Nanobody mutants against a DUF4404 family protein

A methionine on one helix offers a hydrophobic patch amid the largely polar site studied here, on a DUF4404 family protein from Burkholderiales (the sequence may be one domain of it). All structures and outcomes below were predicted by a model, and none was measured.

Target sequence: MSQVDRLIEQHILESESHLRHIDELMDQARETSAPLHPALQARLSEIDQMRQAVADDLAGLRMDTGSGDPVQVRSTLQTLGAELEKALAAVMDTGRH

Starting nanobody: QVQLQESGGGLVQAGGSLRLSCAASGSIGTINFMGWYRQAPGKQREFVAISYLDLTLYAGSVKGRFTISRDNAKNTVYLQMNSLEPEDTAVYYCNVRYNGVNYWGQGTQVTVSA

A model of the two together, with the target as the first chain:
Amino acid sequence: MSQVDRLIEQHILESESHLRHIDELMDQARETSAPLHPALQARLSEIDQMRQAVADDLAGLRMDTGSGDPVQVRSTLQTLGAELEKALAAVMDTGRH
Amino acid sequence: QVQLQESGGGLVQAGGSLRLSCAASGSIGTINFMGWYRQAPGKQREFVAISYLDLTLYAGSVKGRFTISRDNAKNTVYLQMNSLEPEDTAVYYCNVRYNGVNYWGQGTQVTVSA
Repeated sequence: MSQVDRLIEQHILESESHLRHIDELMDQARETSAPLHPALQARLSEIDQMRQAVADDLAGLRMDTGSGDPVQVRSTLQTLGAELEKALAAVMDTGRH
Repeated sequence: QVQLQESGGGLVQAGGSLRLSCAASGSIGTINFMGWYRQAPGKQREFVAISYLDLTLYAGSVKGRFTISRDNAKNTVYLQMNSLEPEDTAVYYCNVRYNGVNYWGQGTQVTVSA
């Protein structure tokens, strides 16, 4: 196994960890989202669509590590995570007195 | 190597429109990730829009006003900016991720006057 192969595997594992974190945040947002927050529900739907596409790519990279770009996957997951944290923070602020 | 050529910035009045373009060239194949970021004076660079495969994602502050699109034959990404507000004033950067490397354009200034 070359050093390049080890780096690719590391990026895949890190990306899988990011994906799990995104799934946990999605679950938290759904649990804390009131039915009267349609903007949050729409935002979650947008993020979930791109998350699913990234998850499919990650599964493909796992099957054939030479066929894709794990840095692209990781960067996209970082953007999704940041946007999801912003959305969750806004809901928590709205629900406080 | 990937070369990026940005264009389309300028000065516009509030409510106006601009279209940004970013052409990627070089000995390159398919680019799956193309996007736009912006940086206002005294602020951190922030996400505006990405195109990842067939999907798009927008920052909440620009959704409904900005549209990202691409022409894969030309490896070019566009940002149509409508209903511009003074808060959109920033340097806009094209971002391309390809073969494990992030590439950034030189930036193009967008200034929206009240």

Residues were numbered sequentially along each chain, without an antibody numbering scheme. Initially, the binder's CDR2 residues I50, Y52, L55 and L57 surrounded that methionine, target M50, while CDR3 reached target D69, Q72 and S75. Every mutation was in the binder, and each mutant was compared with the template, the best design up to that point.

Mutant 1. A59→L/N99→H was predicted to destabilize the complex, and no reliable pose emerged. In CDR2, A59 had grazed target R43 and E83; in CDR3, N99 had hydrogen-bonded to target D69 through backbone. Either larger side chain may have fitted poorly.

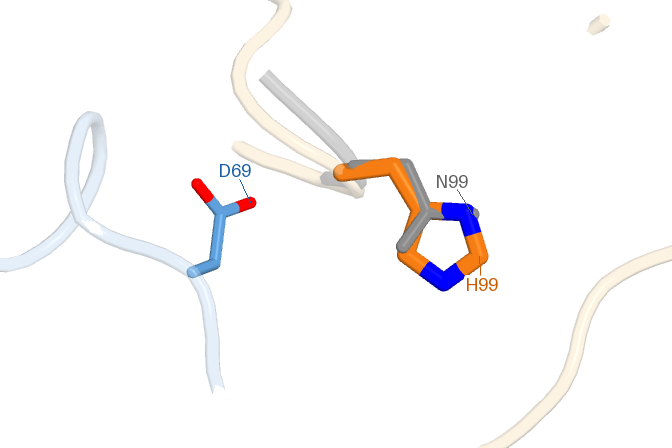
N99→H overlaid on the earlier pose near target D69, with the old side chain gray, the new one orange and target residues blue. The close-ups each come from a single predicted structure, whose polar contacts are dashed; the description keeps to bonds found in a majority of the models.

Mutant 2. T56→G/L57→I came out behind in the prediction. In CDR2, T56 had brushed target M50, and L57 had rested against target E46 and M50. Glycine loosens a backbone and isoleucine branches closer to it than leucine does, so either could have disturbed the loop. The mutant could not be placed with confidence.

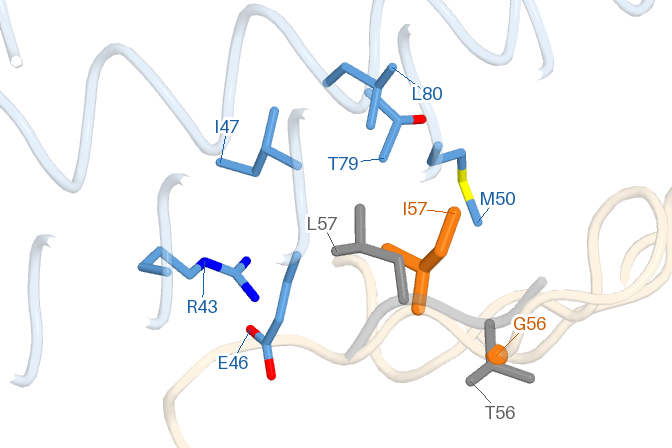
T56→G/L57→I overlaid on the earlier pose, near target E46 and M50.

Mutant 3. F33→L/L53→E was expected to hurt, and its binding mode was uncertain. The CDR1 ring of F33 had lain against target Q72, a flat contact that leucine cannot fully copy. L53 in CDR2 had skimmed target D57, which might repel a glutamate.

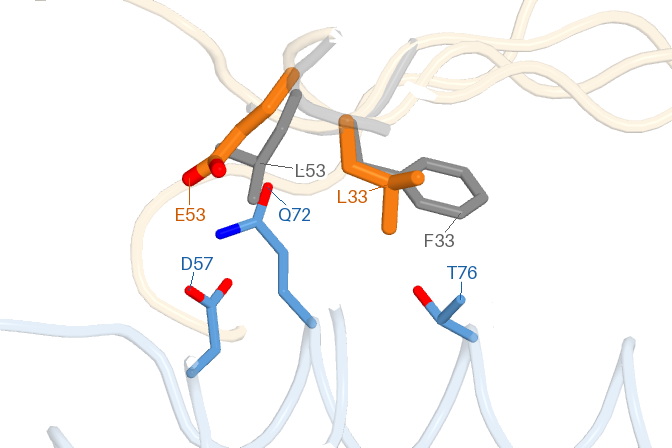
F33→L/L53→E overlaid on the earlier pose, with target D57, Q72 and T76.

Mutant 4. D54→S/R97→K was predicted to improve binding greatly. Position 54 in CDR2 made no lasting contact as either residue, though serine removed a negative charge from a loop facing acidic target residues. In CDR3, R97 had leaned on target Q72 and S75 and hydrogen-bonded to S75. K97 lay along target V71, Q72 and S75, with a backbone hydrogen bond to Q72 instead, so the slimmer lysine perhaps sat better against this helix. Framework K63 stopped packing against target E46 and came near the like-charged target R43. The pair shared the credit, and this mutant became the template.

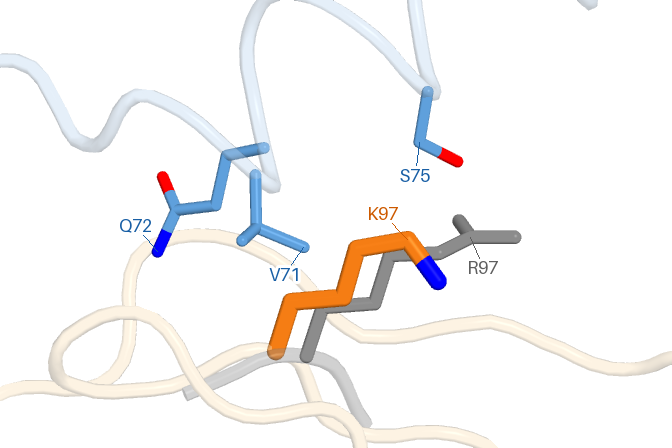
R97→K beside target V71, Q72 and S75.

Mutant 5. N32→E/I50→V gave a large predicted loss and no trustworthy pose. N32 in CDR1 had only just reached target Q72, whereas I50 had pressed against target M50. Valine, a carbon shorter, may have left a gap at the methionine, or the new charge in CDR1 may have been unwelcome.

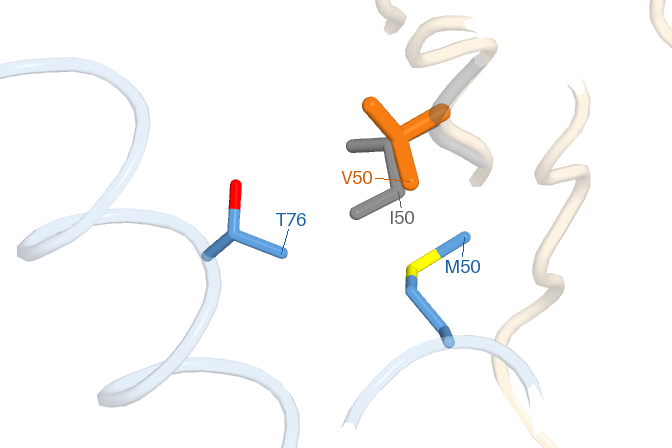
I50→V overlaid on the earlier pose, with target M50 and T76.

Mutant 6. G100→R was predicted to stabilize the complex. This CDR3 position kept its backbone hydrogen bond to target D69 and gained packing against target P70. Glycine has no side chain to offer, while the long aliphatic stem of arginine can cover a proline ring, which plausibly explained the gain. R100 joined the template.

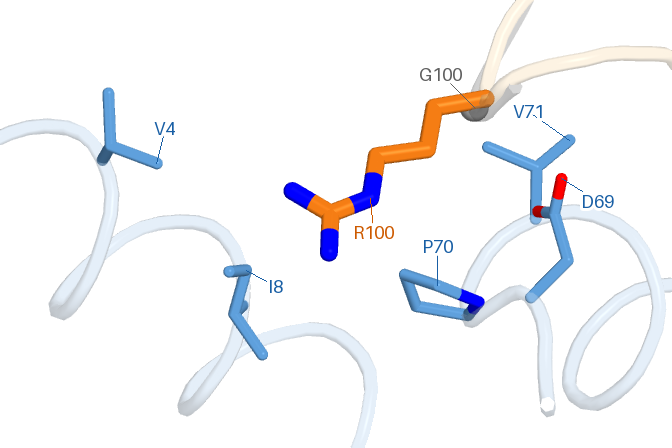
G100→R with target D69, P70 and V71.

Mutant 7. T56→N/L57→R came out far behind in the prediction, with its placement unresolved. T56 had lightly touched target E46 and M50, and L57 had nestled against both. Arginine might seem a good partner for the glutamate, but it replaced a compact hydrophobic group beside the methionine. The asparagine could also have contributed.

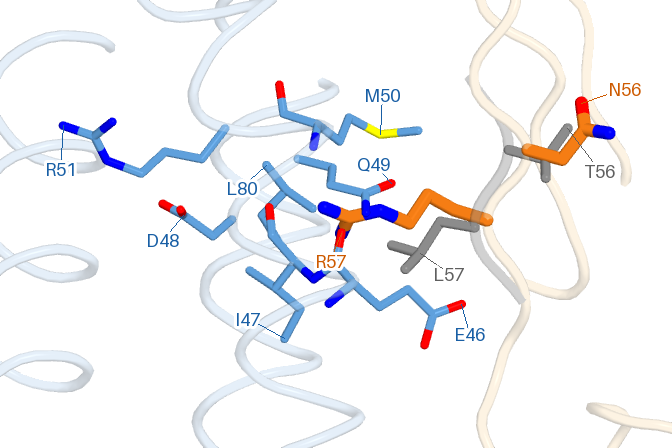
T56→N/L57→R overlaid on the earlier pose, near target E46 and M50.

Mutant 8. N32→Q/L53→N was predicted to impair binding severely, and the nanobody adopted a different pose. Position 32 lost its faint contact with target Q72, and position 53 moved from the edge of target D57 to graze target E46 and Q49. The old contacts were too light to explain the shift.

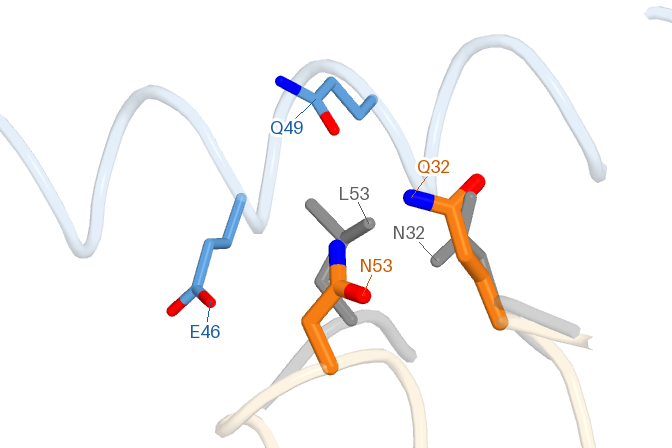
N32→Q/L53→N, with the old binder overlaid on the new pose near target E46 and Q49.

Mutant 9. N32→L alone was expected to hurt badly, and it left no dependable pose. The asparagine's marginal contact with target Q72 did not account for so large an effect. Its short polar side chain may instead have helped to shape CDR1.

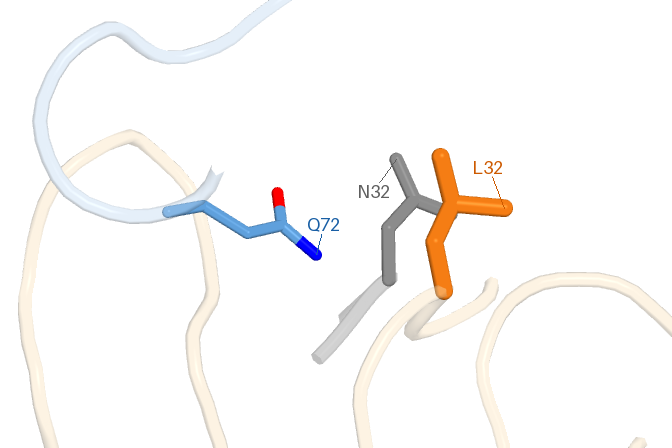
N32→L beside target Q72.

Mutant 10. Y52→F/L57→H was predicted to destabilize the complex strongly. Y52 had spanned target M50, V54, Q72 and T76 and hydrogen-bonded to target D57. Phenylalanine kept the ring but lacked the hydroxyl suited to that carboxylate, while histidine put a polar ring where L57 had met target E46 and M50. No clear pose was available to tell these effects apart.

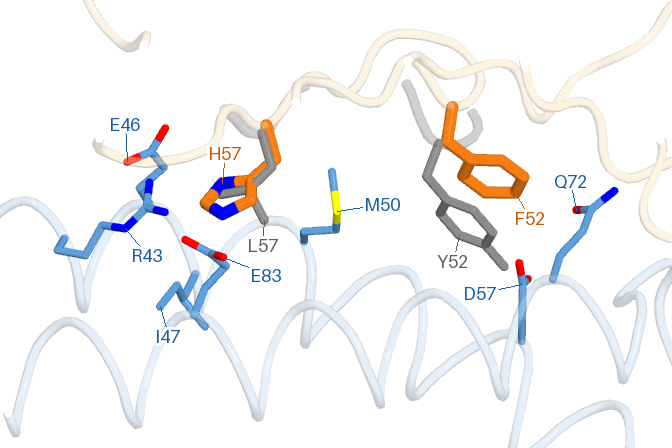
Y52→F/L57→H overlaid on the earlier pose, with target E46, M50, D57 and Q72.

Mutant 11. K97→R/R100→G, which restored the original CDR3, brought a large predicted loss and no convincing pose. It removed the lysine lying along target V71, Q72 and S75 and the arginine covering target P70. This sequence differed from mutant 4 only at position 97, suggesting that the lysine had mattered there and that S54 alone was insufficient.

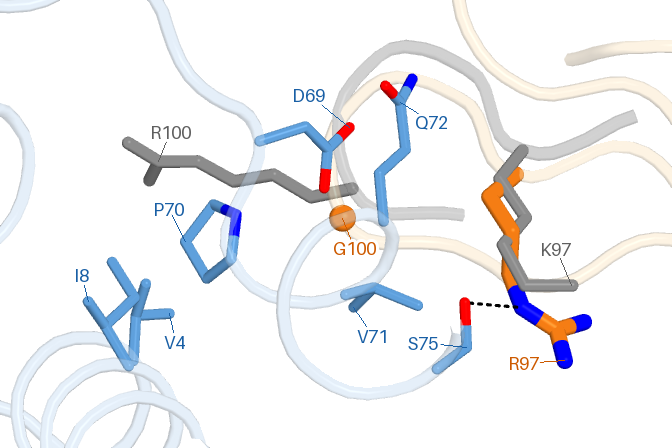
K97→R/R100→G with target D69, P70, V71, Q72 and S75.

Mutant 12. N32→P/R100→S fell well behind in the prediction. P32 still brushed target Q72, and S100 retained the backbone hydrogen bond to target D69, but the packing against target P70 disappeared. That agreed with a benefit from a long side chain at 100, although proline may also have strained CDR1.

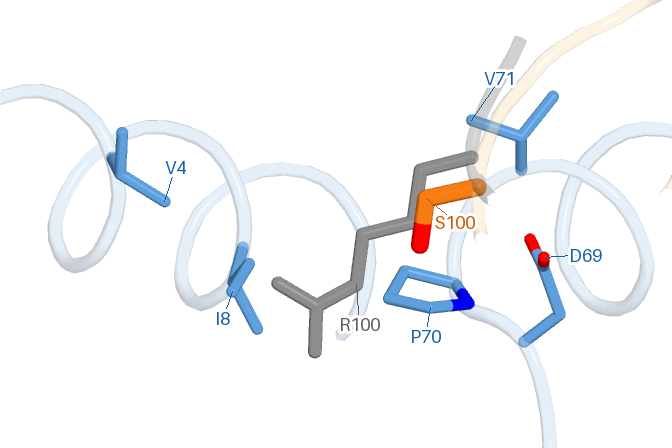
R100→S with target D69, P70 and V71.

Mutant 13. L57→K on its own was predicted to impair binding sharply, and the model settled on no firm pose. Leucine had lain against target E46 and M50. Any attraction between lysine and the glutamate apparently failed to compensate, suggesting that leucine's shape and hydrophobicity counted for more than charge pairing.

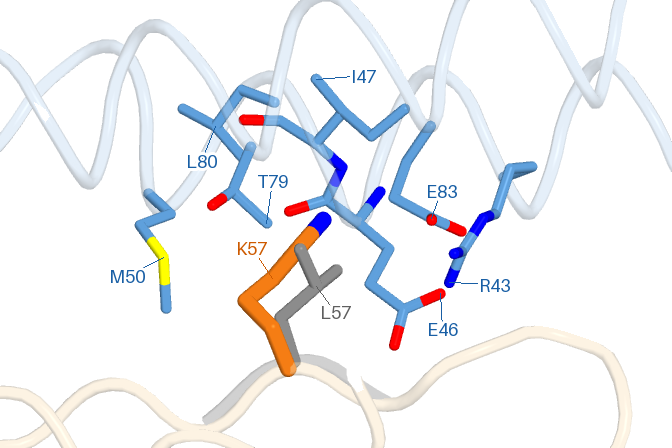
L57→K overlaid on the earlier pose, near target R43, E46 and M50.

Mutant 14. For N99→T, the predicted loss was large and the pose doubtful. The hydrogen bond from N99 to target D69 had involved backbone, so the contact alone did not explain the result. Asparagine tolerates turn conformations that suit the branched threonine poorly, and it may have held CDR3 in shape.

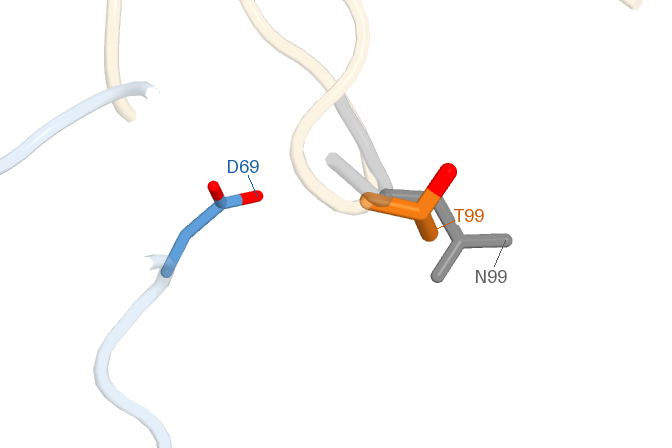
N99→T overlaid on the earlier pose, beside target D69.

Mutant 15. L57→N/K97→R was expected to hurt considerably, with no secure placement of the nanobody. A shorter polar residue replaced the leucine against target E46 and M50, and a broader charged group replaced the lysine along target V71, Q72 and S75. Earlier mutants made either change a plausible cause.

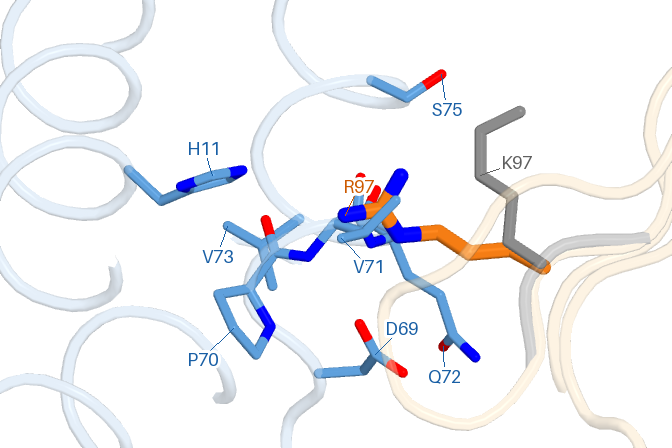
K97→R overlaid on the earlier pose, with target V71, Q72 and S75.

Mutant 16. L55→G/Y58→F, both in CDR2, was predicted to destabilize the complex markedly and gave an ambiguous pose. Glycine removed a side chain that had covered part of target M50. Y58 had hydrogen-bonded to target R43 through backbone, which phenylalanine could in principle preserve. Lost packing was the simpler explanation, but it was not isolated.

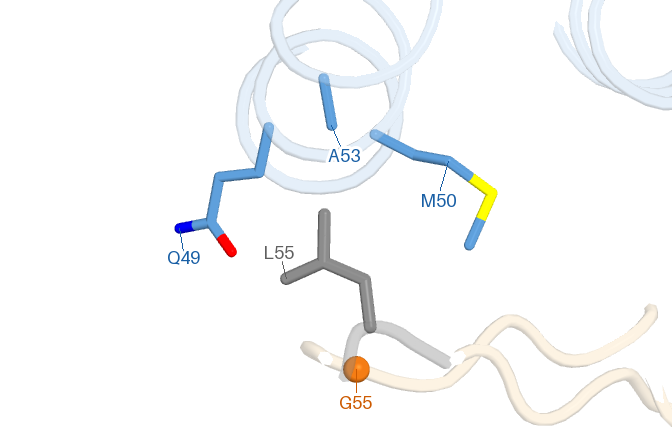
L55→G overlaid on the earlier pose, with target Q49, M50 and A53.

Mutant 17. With L53→T, the design came out far behind in the prediction and lacked a credible pose. L53 had made only glancing contact with target D57, too little to explain this. As the neighbor of Y52, it may have supported the conformation of CDR2.

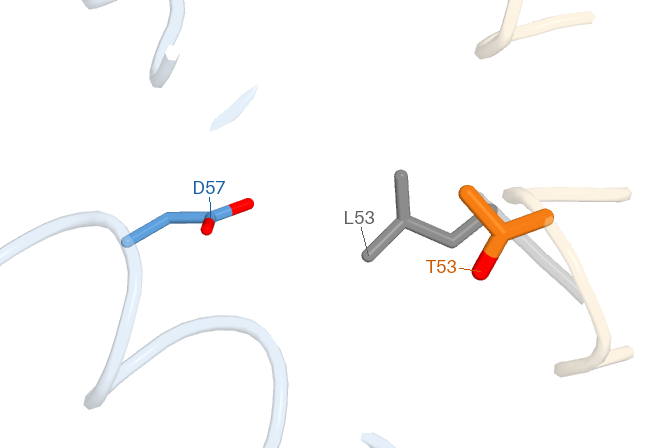
L53→T overlaid on the earlier pose, beside target D57.

Mutant 18. A59→P/N102→D was predicted to improve binding. Like the residues they replaced, P59 only grazed target R43 and E83, and D102 in CDR3 only grazed target V71. The contacts changed elsewhere: Y52 gained packing against target A53 and D57, while L57 left target E46 but stayed on M50. Proline may have stiffened the end of CDR2 and reseated the loop, though neither mutation was tried alone. Both were kept.

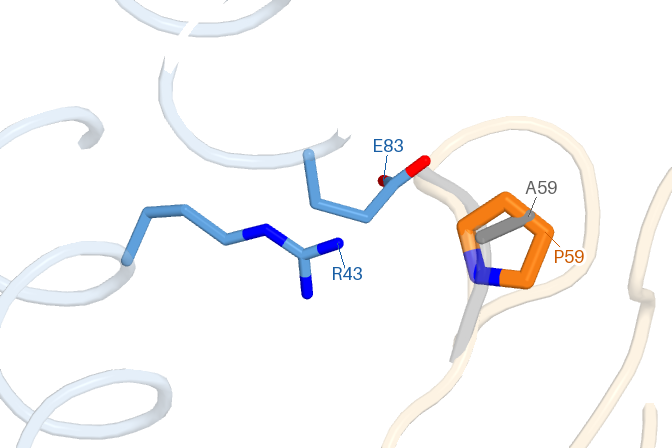
A59→P with target R43 and E83.

Mutant 18 was the best design overall, carrying D54→S/A59→P/R97→K/G100→R/N102→D. It came out far ahead of the starting nanobody in the prediction, with a confidently modelled interface.

Final nanobody: QVQLQESGGGLVQAGGSLRLSCAASGSIGTINFMGWYRQAPGKQREFVAISYLSLTLYPGSVKGRFTISRDNAKNTVYLQMNSLEPEDTAVYYCNVKYNRVDYWGQGTQVTVSA

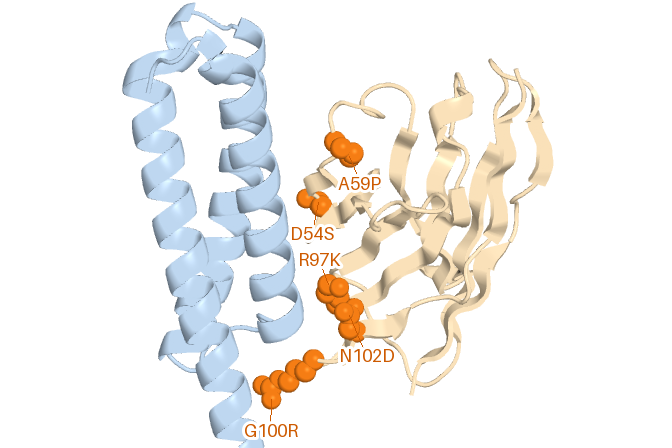
The final complex, with the target pale blue, the binder pale orange and the side chains that differ from the start as orange spheres.

For this target, the predictions favored a hydrophobic cluster around M50, supplied by binder I50, L55 and L57, with a tyrosine at binder 52 that both packed and hydrogen-bonded to target D57. Around it, binder F33 covered target Q72, framework F47 lay against target T79 and E83, Y58 made a backbone hydrogen bond to target R43, and K63 formed a salt bridge with target E46. In CDR3, they favored lysine at 97 along target V71, Q72 and S75, asparagine at 99, and a long arginine at 100 over target P70, with both 99 and 100 making backbone hydrogen bonds to target D69. Serine at 54, proline at 59 and aspartate at 102 were favored only as members of pairs.

The predictions argued against a charged residue at binder 57, despite nearby target E46, and against trimming the side chains around target M50, though the latter evidence came from double mutants. They also discouraged treating light or backbone contacts as free positions: every mutant that replaced binder N32, L53 or N99 came out behind, including a single mutation at each.